Biochemist: Which surface of the target does this nanobody cover?

Structural biologist: A largely helical, hydrophobic patch with charged residues at its edges, on a peroxiredoxin from Pseudomonadota. Nothing here is measured: the structures and all effects on binding are computed.

Biochemist: The target sequence is: MQKTKNILVVATEDPLEAMRVAAGLTIFGHEVTFLFSLSVEVSEAFQKAAELLELAEVDKIYSLEPFEDCEVADARRVENLWIESDLALAI

The starting binder is: EVQVVESGGGLVQPGGSLRLSCAASGFPPGTIIPGIAWYRQAPGNQHERVAIINPYGIIKYRDSVKGRFTISRDNAKNTGYLQMNSLKSEDTAVYYCATFTNPNPGSFFVDLYWGQGTQVTVSS

Predicted starting complex, target first:
Amino acid sequence: MQKTKNILVVATEDPLEAMRVAAGLTIFGHEVTFLFSLSVEVSEAFQKAAELLELAEVDKIYSLEPFEDCEVADARRVENLWIESDLALAI
Amino acid sequence: EVQVVESGGGLVQPGGSLRLSCAASGFPPGTIIPGIAWYRQAPGNQHERVAIINPYGIIKYRDSVKGRFTISRDNAKNTGYLQMNSLKSEDTAVYYCATFTNPNPGSFFVDLYWGQGTQVTVSS
């Protein structure tokens, strides 16, 4: 039996893949928080990945800098997200 | 080629029942389906998730259908089902089956595949 984990997914080098992984982990039943560490070009591919997050109901989404109506996480928030996670993935 | 095919829609009176089926096929060997979900869309509205089931039996329902709808899946047949009881006029919509599919279990990401939709109409 898979145990629910608190998972932090940080988009660093491949944000579209990071978004798809966050959706998958959520569907598997984990508690996922997603963090954009950089701005991403808002392409058709980005819009599809964002729709996937919405449909999978990934609802804890933050960014380091202002980006696409995301809640901005200051340094203290980011530290807490990291400390409180059972697993952190940088993608 | 992956295909998702819904069936079981129709016209029913309020209080009636329908059972929707979702058959998924055409996956490469080793593919898993982390989620089978039902969405619905009435004219002029966005899709809304009705129910979702994962392979471990974790199920979530939209509050408005809880207690009336039951989702299930048959992993051996890659088939999902939505039993809809005590149907109301507000349940009228096109119902879509969607699969969250992972073709490479060594990776955690999913792709989404939609069916064509099946009309459910609840009317006197």

Numbering runs sequentially along each chain, without an antibody scheme. Each variant mutates the incumbent, the best binder so far.

Take methionine in place of Phe100 and valine in place of Leu112, both in CDR3. Phe100 rests against target Ile27, Leu52, Leu55 and Ala56, while Leu112 grazes those two leucines. Does this variant bind more or less avidly than the start?

Structural biologist: Far less avidly, by prediction, and no reliable pose emerges. Flexible methionine may be a poor substitute for a broad ring, though the valine could contribute.

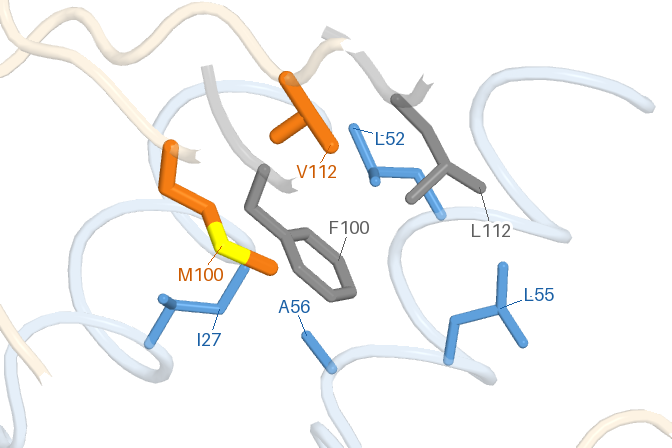
Methionine in place of Phe100 and valine in place of Leu112, with old side chains gray, new ones orange, and target Ile27, Leu52, Leu55 and Ala56 blue. In every panel, a dashed line is a polar contact in that particular model; the description keeps to bonds found in a majority of the models.

Biochemist: In CDR1, Ile32 brushes target Phe28, and Gly35 brushes target Ile27. With phenylalanine in place of each, is binding stronger or weaker?

Structural biologist: Weaker, the prediction says. The binder's placement becomes uncertain, so I can only suggest that the added bulk crowds the interface.

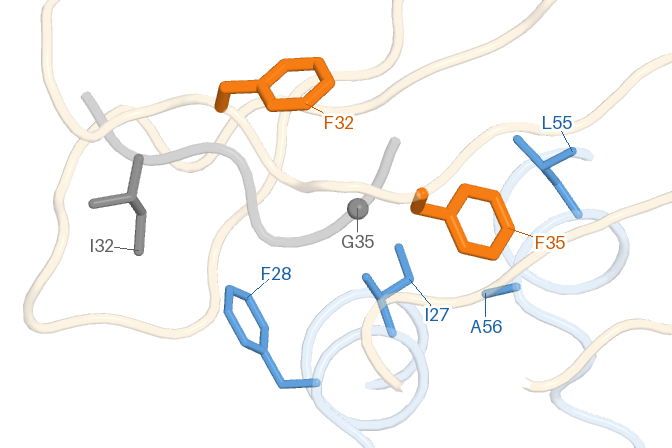
Phenylalanine in place of both Ile32 and Gly35, near target Ile27 and Phe28.

Biochemist: Phe109 in CDR3 lies against target Arg20 and Val21. Would serine in place of Phe109 give me a better binder?

Structural biologist: Yes, a far better predicted binder, and the new incumbent. Ser109 hydrogen-bonds to target Glu17. Binder Val110 gains a backbone-to-backbone hydrogen bond with target Arg20, and binder Pro55 settles against target Phe28. A small hydroxyl side chain probably suits this charged edge and lets the loop sit closer.

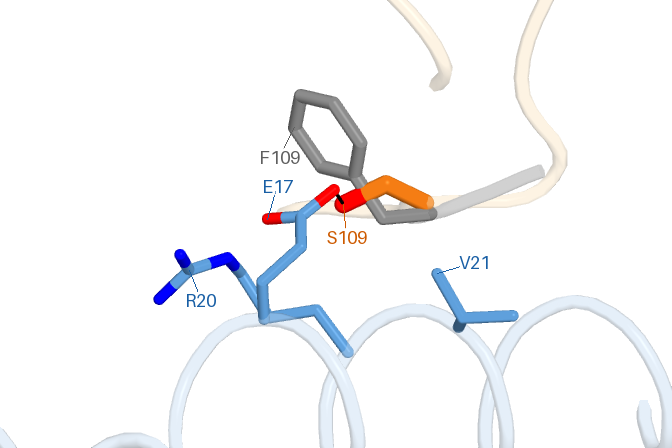
Serine in place of Phe109, beside target Glu17, Arg20 and Val21.

Biochemist: Consider arginine in place of Ser107 and isoleucine in place of Val110, in CDR3. Ser107 skims target Glu17 and Val21; Val110, besides its backbone bond, nestles against target Ala23, Gly24 and Leu52. More or less avid?

Structural biologist: Far less avid, as modelled. Arg107 forms a salt bridge with target Glu17, and Ile110 keeps the packing, but the backbone bond disappears. The larger isoleucine may lift the loop, although arginine could also shift it.

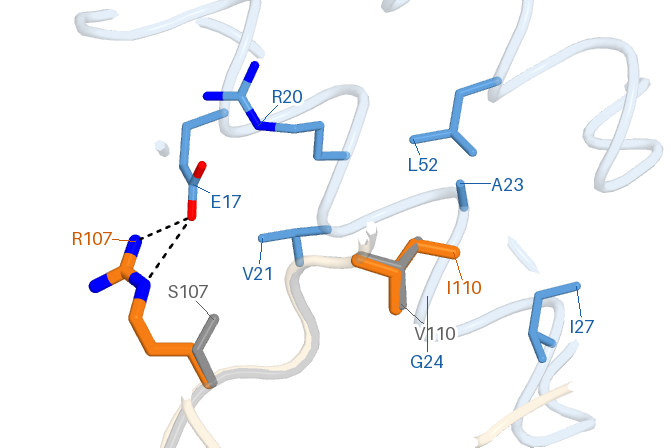
Arginine in place of Ser107 and isoleucine in place of Val110, with target Glu17, Arg20, Ala23 and Gly24.

Biochemist: What about tryptophan in place of that same Val110, plus lysine in place of Ile58, a CDR2 residue lightly touching target Phe28 and Gly29? Stronger or weaker?

Structural biologist: Much weaker in the prediction, with no convincing bound arrangement. Tryptophan plausibly overfills the space against the target helix, but its effect cannot be separated from the lysine's.

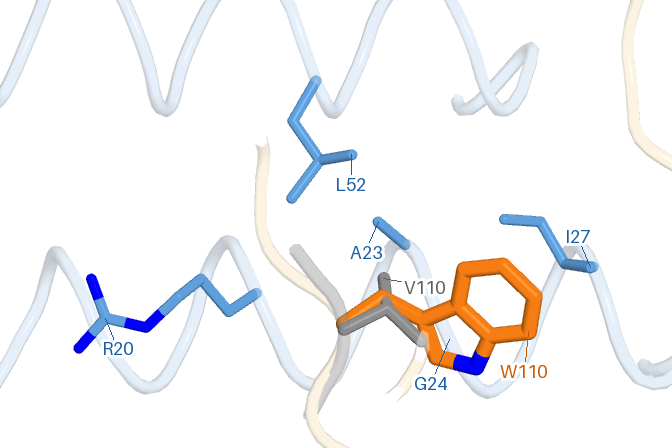
Tryptophan in place of Val110, with target Arg20, Ala23, Gly24 and Leu52.

Biochemist: Pro34 in CDR1 contacts target Phe28, and Phe108 in CDR3 now contacts target Leu25 and Phe28. Would alanine in place of Pro34 and tyrosine in place of Phe108 make a better binder?

Structural biologist: Yes, it is predicted to be better, and both mutations join the incumbent. Each residue keeps the same partners, so the contacts don't explain the gain.

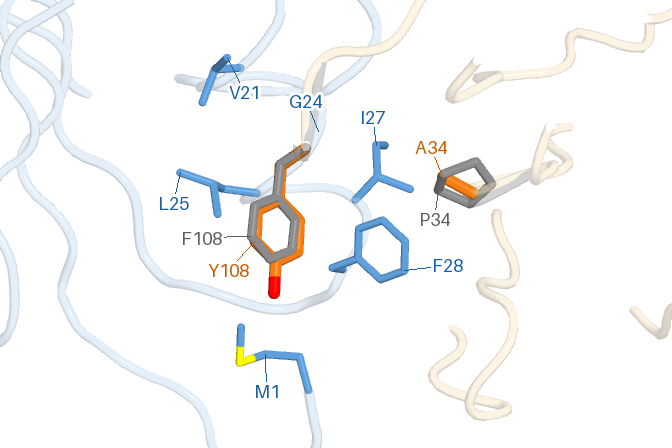
Alanine in place of Pro34 and tyrosine in place of Phe108, near target Leu25 and Phe28.

Biochemist: Now alanine in place of Pro55, which meets target Phe28 from CDR2, and asparagine in place of Ser107, which skims target Glu17 and Val21. Does it bind more or less avidly?

Structural biologist: About equally avidly, as computed, so the incumbent stays. Ala55 only grazes target Phe28, Asn107 grazes target Glu17, and binder Ile52 loses its packing against target Ile27. The lost packing seems to matter little.

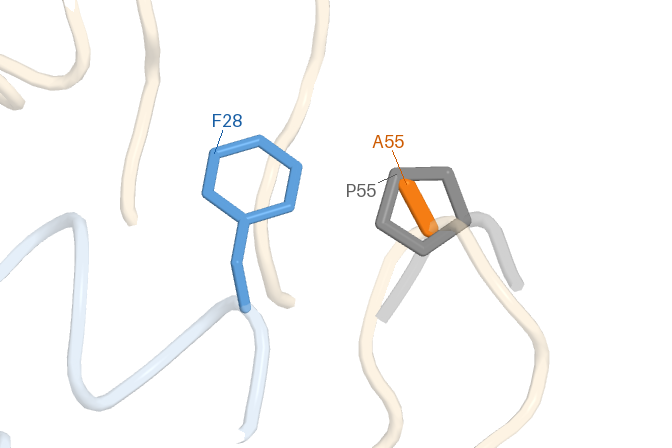
Alanine in place of Pro55, beside target Phe28.

Biochemist: Pro55 and its CDR2 neighbour Tyr56 both lean on target Phe28. With isoleucine in place of Pro55 and aspartate in place of Tyr56, which word fits: stronger or weaker?

Structural biologist: Neither; predicted binding is about equal, and neither mutation is kept. Ile55 still reaches target Phe28, Asp56 has no lasting contact, and binder Ile52 again leaves target Ile27. The Tyr56 ring may be dispensable, unless Ile55 compensates.

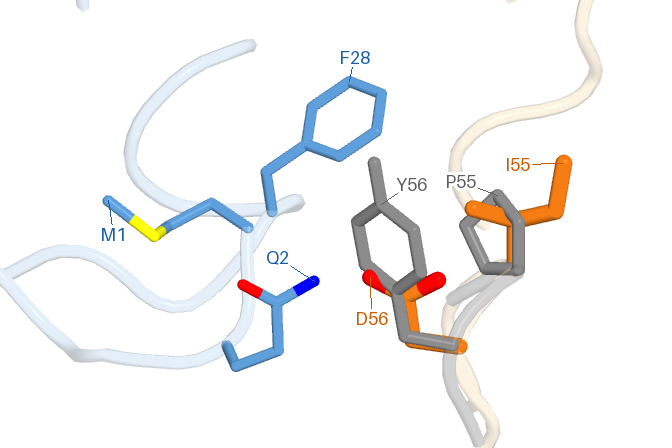
Isoleucine in place of Pro55 and aspartate in place of Tyr56, with target Met1, Gln2 and Phe28.

Biochemist: Tyr56 sits on target Phe28, and Ser109 bonds to target Glu17. Would ordering isoleucine in place of Tyr56 with threonine in place of Ser109 improve my binder?

Structural biologist: No, expect a far worse one. Ile56 makes no stable contact. Thr109 keeps the hydrogen bond and presses against target Glu17 and Arg20, but binder Val110 loses its backbone bond. Threonine's extra methyl may hold the loop away, as phenylalanine seems to, though Ile56 could share the blame.

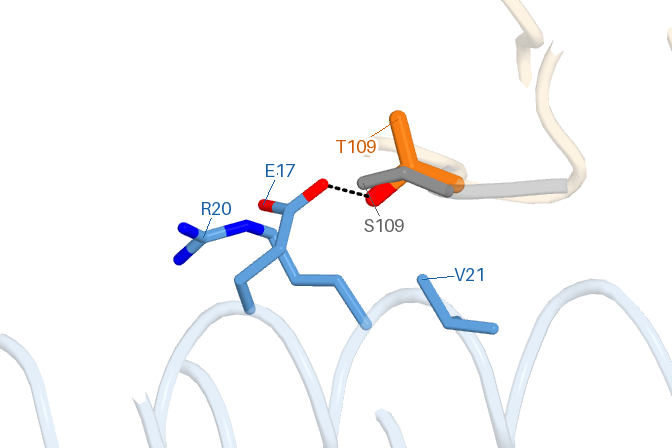
Threonine in place of Ser109, beside target Glu17, Arg20 and Val21.

Biochemist: Try tyrosine in place of Phe100, amid target Ile27, Leu52, Leu55 and Ala56, with phenylalanine in place of Tyr108, on target Leu25 and Phe28. More or less avid than the incumbent?

Structural biologist: About equally avid by prediction, so it isn't adopted. Tyr100 trades packing against target Leu55 for hydrogen bonds to the backbone of target Leu55 and Ala56. Phe108 keeps both partners, and binder Leu112 gains packing against target Leu52. The new bonds may only repay the cost of stripping water from the hydroxyl.

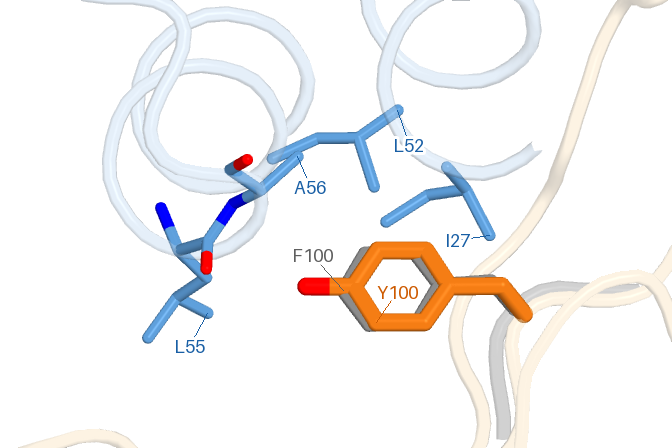
Tyrosine in place of Phe100, among target Ile27, Leu52, Leu55 and Ala56.

Biochemist: Pair tyrosine in place of Phe100 with tyrosine in place of Gly106, a CDR3 residue without persistent target contact. Stronger or weaker?

Structural biologist: Neither; computed binding is about the same, and the incumbent stands. Tyr100 makes the same backbone bonds, while Tyr106 finds no steady partner and probably adds little. Target Leu52 gains packing from binder Leu112 but loses it from Val110.

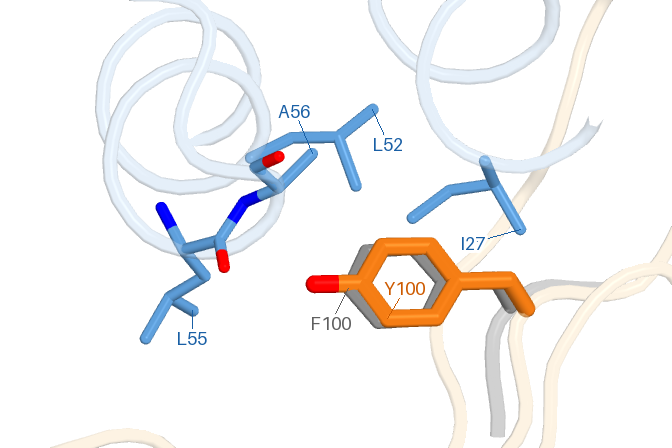
Tyrosine in place of Phe100, with target Ile27, Leu52, Leu55 and Ala56.

Biochemist: Tyr108 covers target Leu25 and Phe28, while Val110 engages target Arg20, Ala23, Gly24 and Leu52. Would isoleucine in place of Tyr108 and tyrosine in place of Val110 give a better binder?

Structural biologist: No, a far worse one is predicted, without a trustworthy pose. I suspect another large ring fails to fit at 110, but the pairing leaves that unproven.

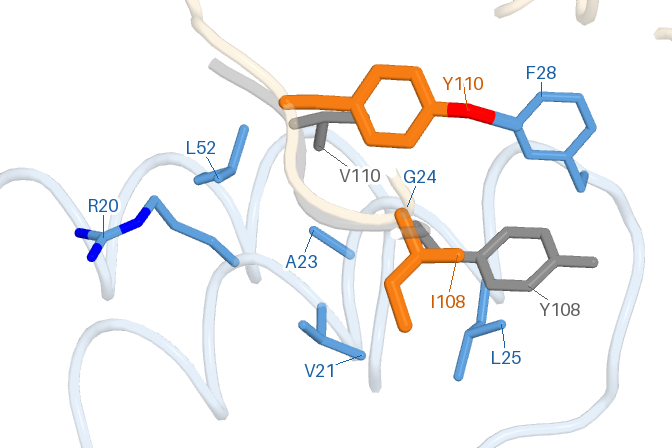
Isoleucine in place of Tyr108 and tyrosine in place of Val110, with target Ala23, Gly24, Leu25 and Phe28.

Biochemist: Take isoleucine in place of Ser107, which skims target Glu17 and Val21, and phenylalanine in place of Tyr108, on target Leu25 and Phe28. Does that bind more or less avidly?

Structural biologist: Less avidly, as modelled. Ile107 brushes only target Glu17, and Phe108 packs as before, so the contacts offer little explanation.

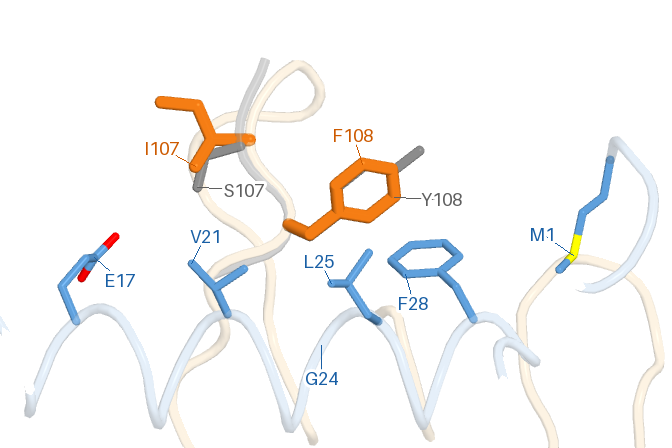
Isoleucine in place of Ser107 and phenylalanine in place of Tyr108, with target Glu17, Val21, Leu25 and Phe28.

Biochemist: Pro55 touches target Phe28, whereas Asn102 in CDR3 has no consistent partner. With valine in place of Pro55 and threonine in place of Asn102, is binding stronger or weaker?

Structural biologist: Stronger, by prediction, and this becomes the incumbent. Val55 and Thr102 both pack against target Phe28, although binder Ile52 loses its packing with target Ile27. Enclosing that ring more fully may help, but neither mutation can be credited alone.

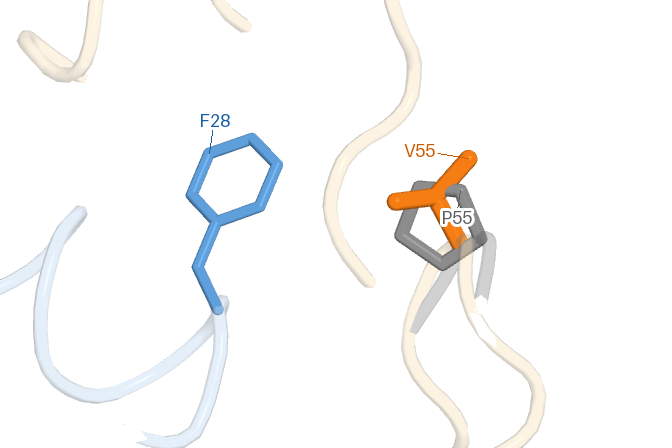
Valine in place of Pro55, beside target Phe28.

Biochemist: Val110 fits against target Ala23, Gly24 and Leu52, and Leu112 grazes target Leu52 and Leu55. Would serine in place of Val110 and aspartate in place of Leu112 improve on what I have?

Structural biologist: No, the predicted binder is far worse and cannot be placed with confidence. Serine probably gives up hydrophobic packing, and aspartate would bring a charge beside two leucines.

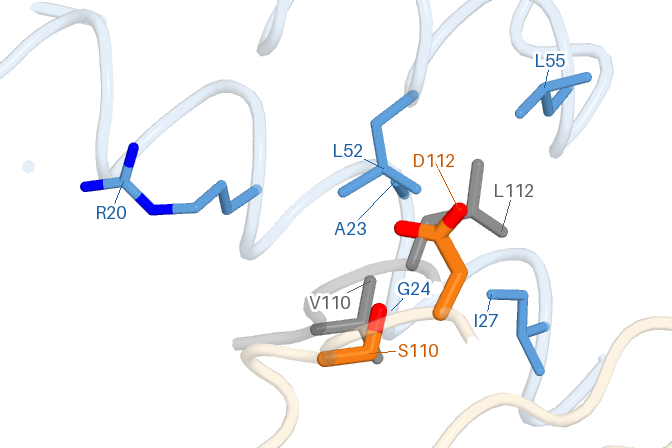
Serine in place of Val110 and aspartate in place of Leu112, with target Ala23, Gly24, Leu52 and Leu55.

Biochemist: Combine tyrosine in place of Phe100, in its hydrophobic site, with asparagine in place of Tyr108, on target Leu25 and Phe28. More or less avid?

Structural biologist: About equally avid in the prediction, leaving the incumbent unchanged. Tyr100 repeats its backbone bonds, and Asn108 retains only target Leu25. Binder Asn54 gains a hydrogen bond to the backbone of target Phe28, and binder Leu112 packs against target Leu52. These gains may offset the lost ring.

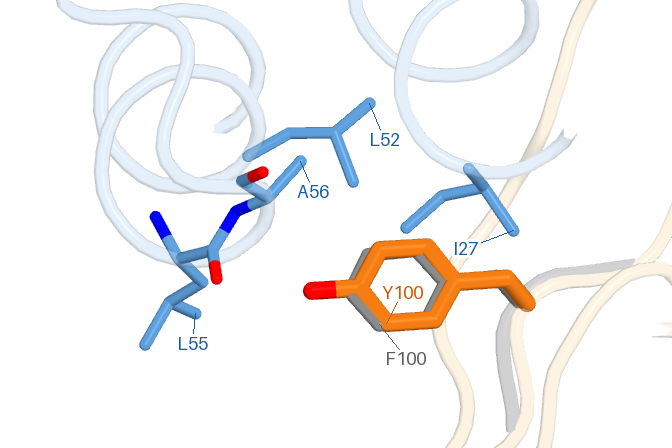
Tyrosine in place of Phe100, near target Ile27, Leu52, Leu55 and Ala56.

Biochemist: And isoleucine in place of both Tyr56, on target Phe28, and Phe100, on target Ile27, Leu52, Leu55 and Ala56? Stronger or weaker?

Structural biologist: Far weaker, as computed. Ile100 keeps only target Ile27 and Leu55. Ile56 scarcely reaches target Phe28, and binder Thr102 loses its packing there. Binder Arg49 gains a hydrogen bond to the backbone of target Leu55, and binder Leu112 meets target Glu51 and Leu52, but these apparently cannot replace the aromatic packing.

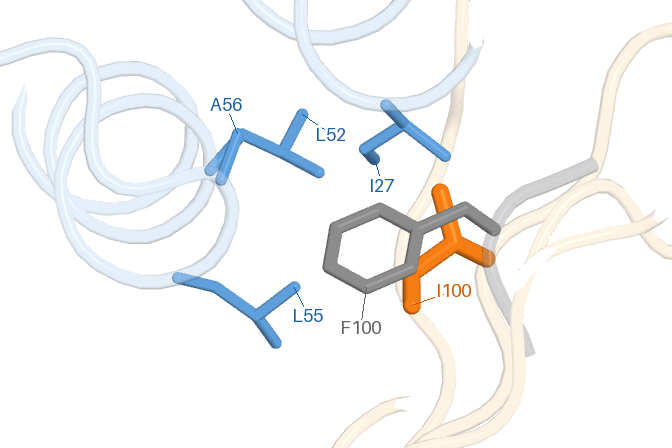
Isoleucine in place of Phe100, among target Ile27, Leu52, Leu55 and Ala56.

Biochemist: Which design ranks best overall?

Structural biologist: The one carrying Ala34, Val55, Thr102, Tyr108 and Ser109. It is predicted to bind far better than the start, with a confidently modelled interface. Its sequence is: EVQVVESGGGLVQPGGSLRLSCAASGFPPGTIIAGIAWYRQAPGNQHERVAIINVYGIIKYRDSVKGRFTISRDNAKNTGYLQMNSLKSEDTAVYYCATFTTPNPGSYSVDLYWGQGTQVTVSS

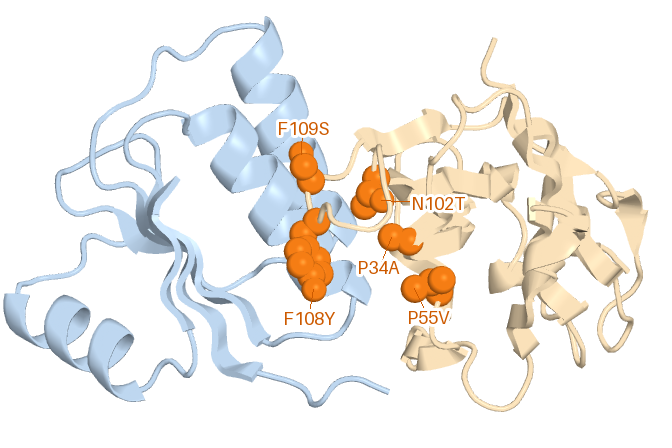
The whole final complex, with the target pale blue, the binder pale orange and side chains that differ from the start as orange spheres.

Biochemist: So what does this target want from a binder?

Structural biologist: The predictions favor a CDR3 that fits closely against the helix. The clearest preference is for a small serine at 109, hydrogen-bonded to target Glu17. Beside it they favor valine at 110, bonded through its backbone to target Arg20, and at 100 an aromatic ring, phenylalanine or tyrosine, over the hydrophobic patch.

Binder Ala34, Val55, Tyr56, Thr102 and Tyr108 surround target Phe28, with some latitude at 55, 56 and 108, while binder Asn54 bonds to the backbone of target Ile27. From the framework, Tyr39 and Trp114 hold target Leu55, and Arg49 forms a salt bridge with target Glu57.

The predictions argue against extra bulk at binder 109, larger or polar replacements at 110, nonaromatic residues at 100, isoleucine at 56, and phenylalanines at 32 and 35 together. Most of those cautions rest on paired mutations, so they are less certain than the preference for serine over phenylalanine at 109.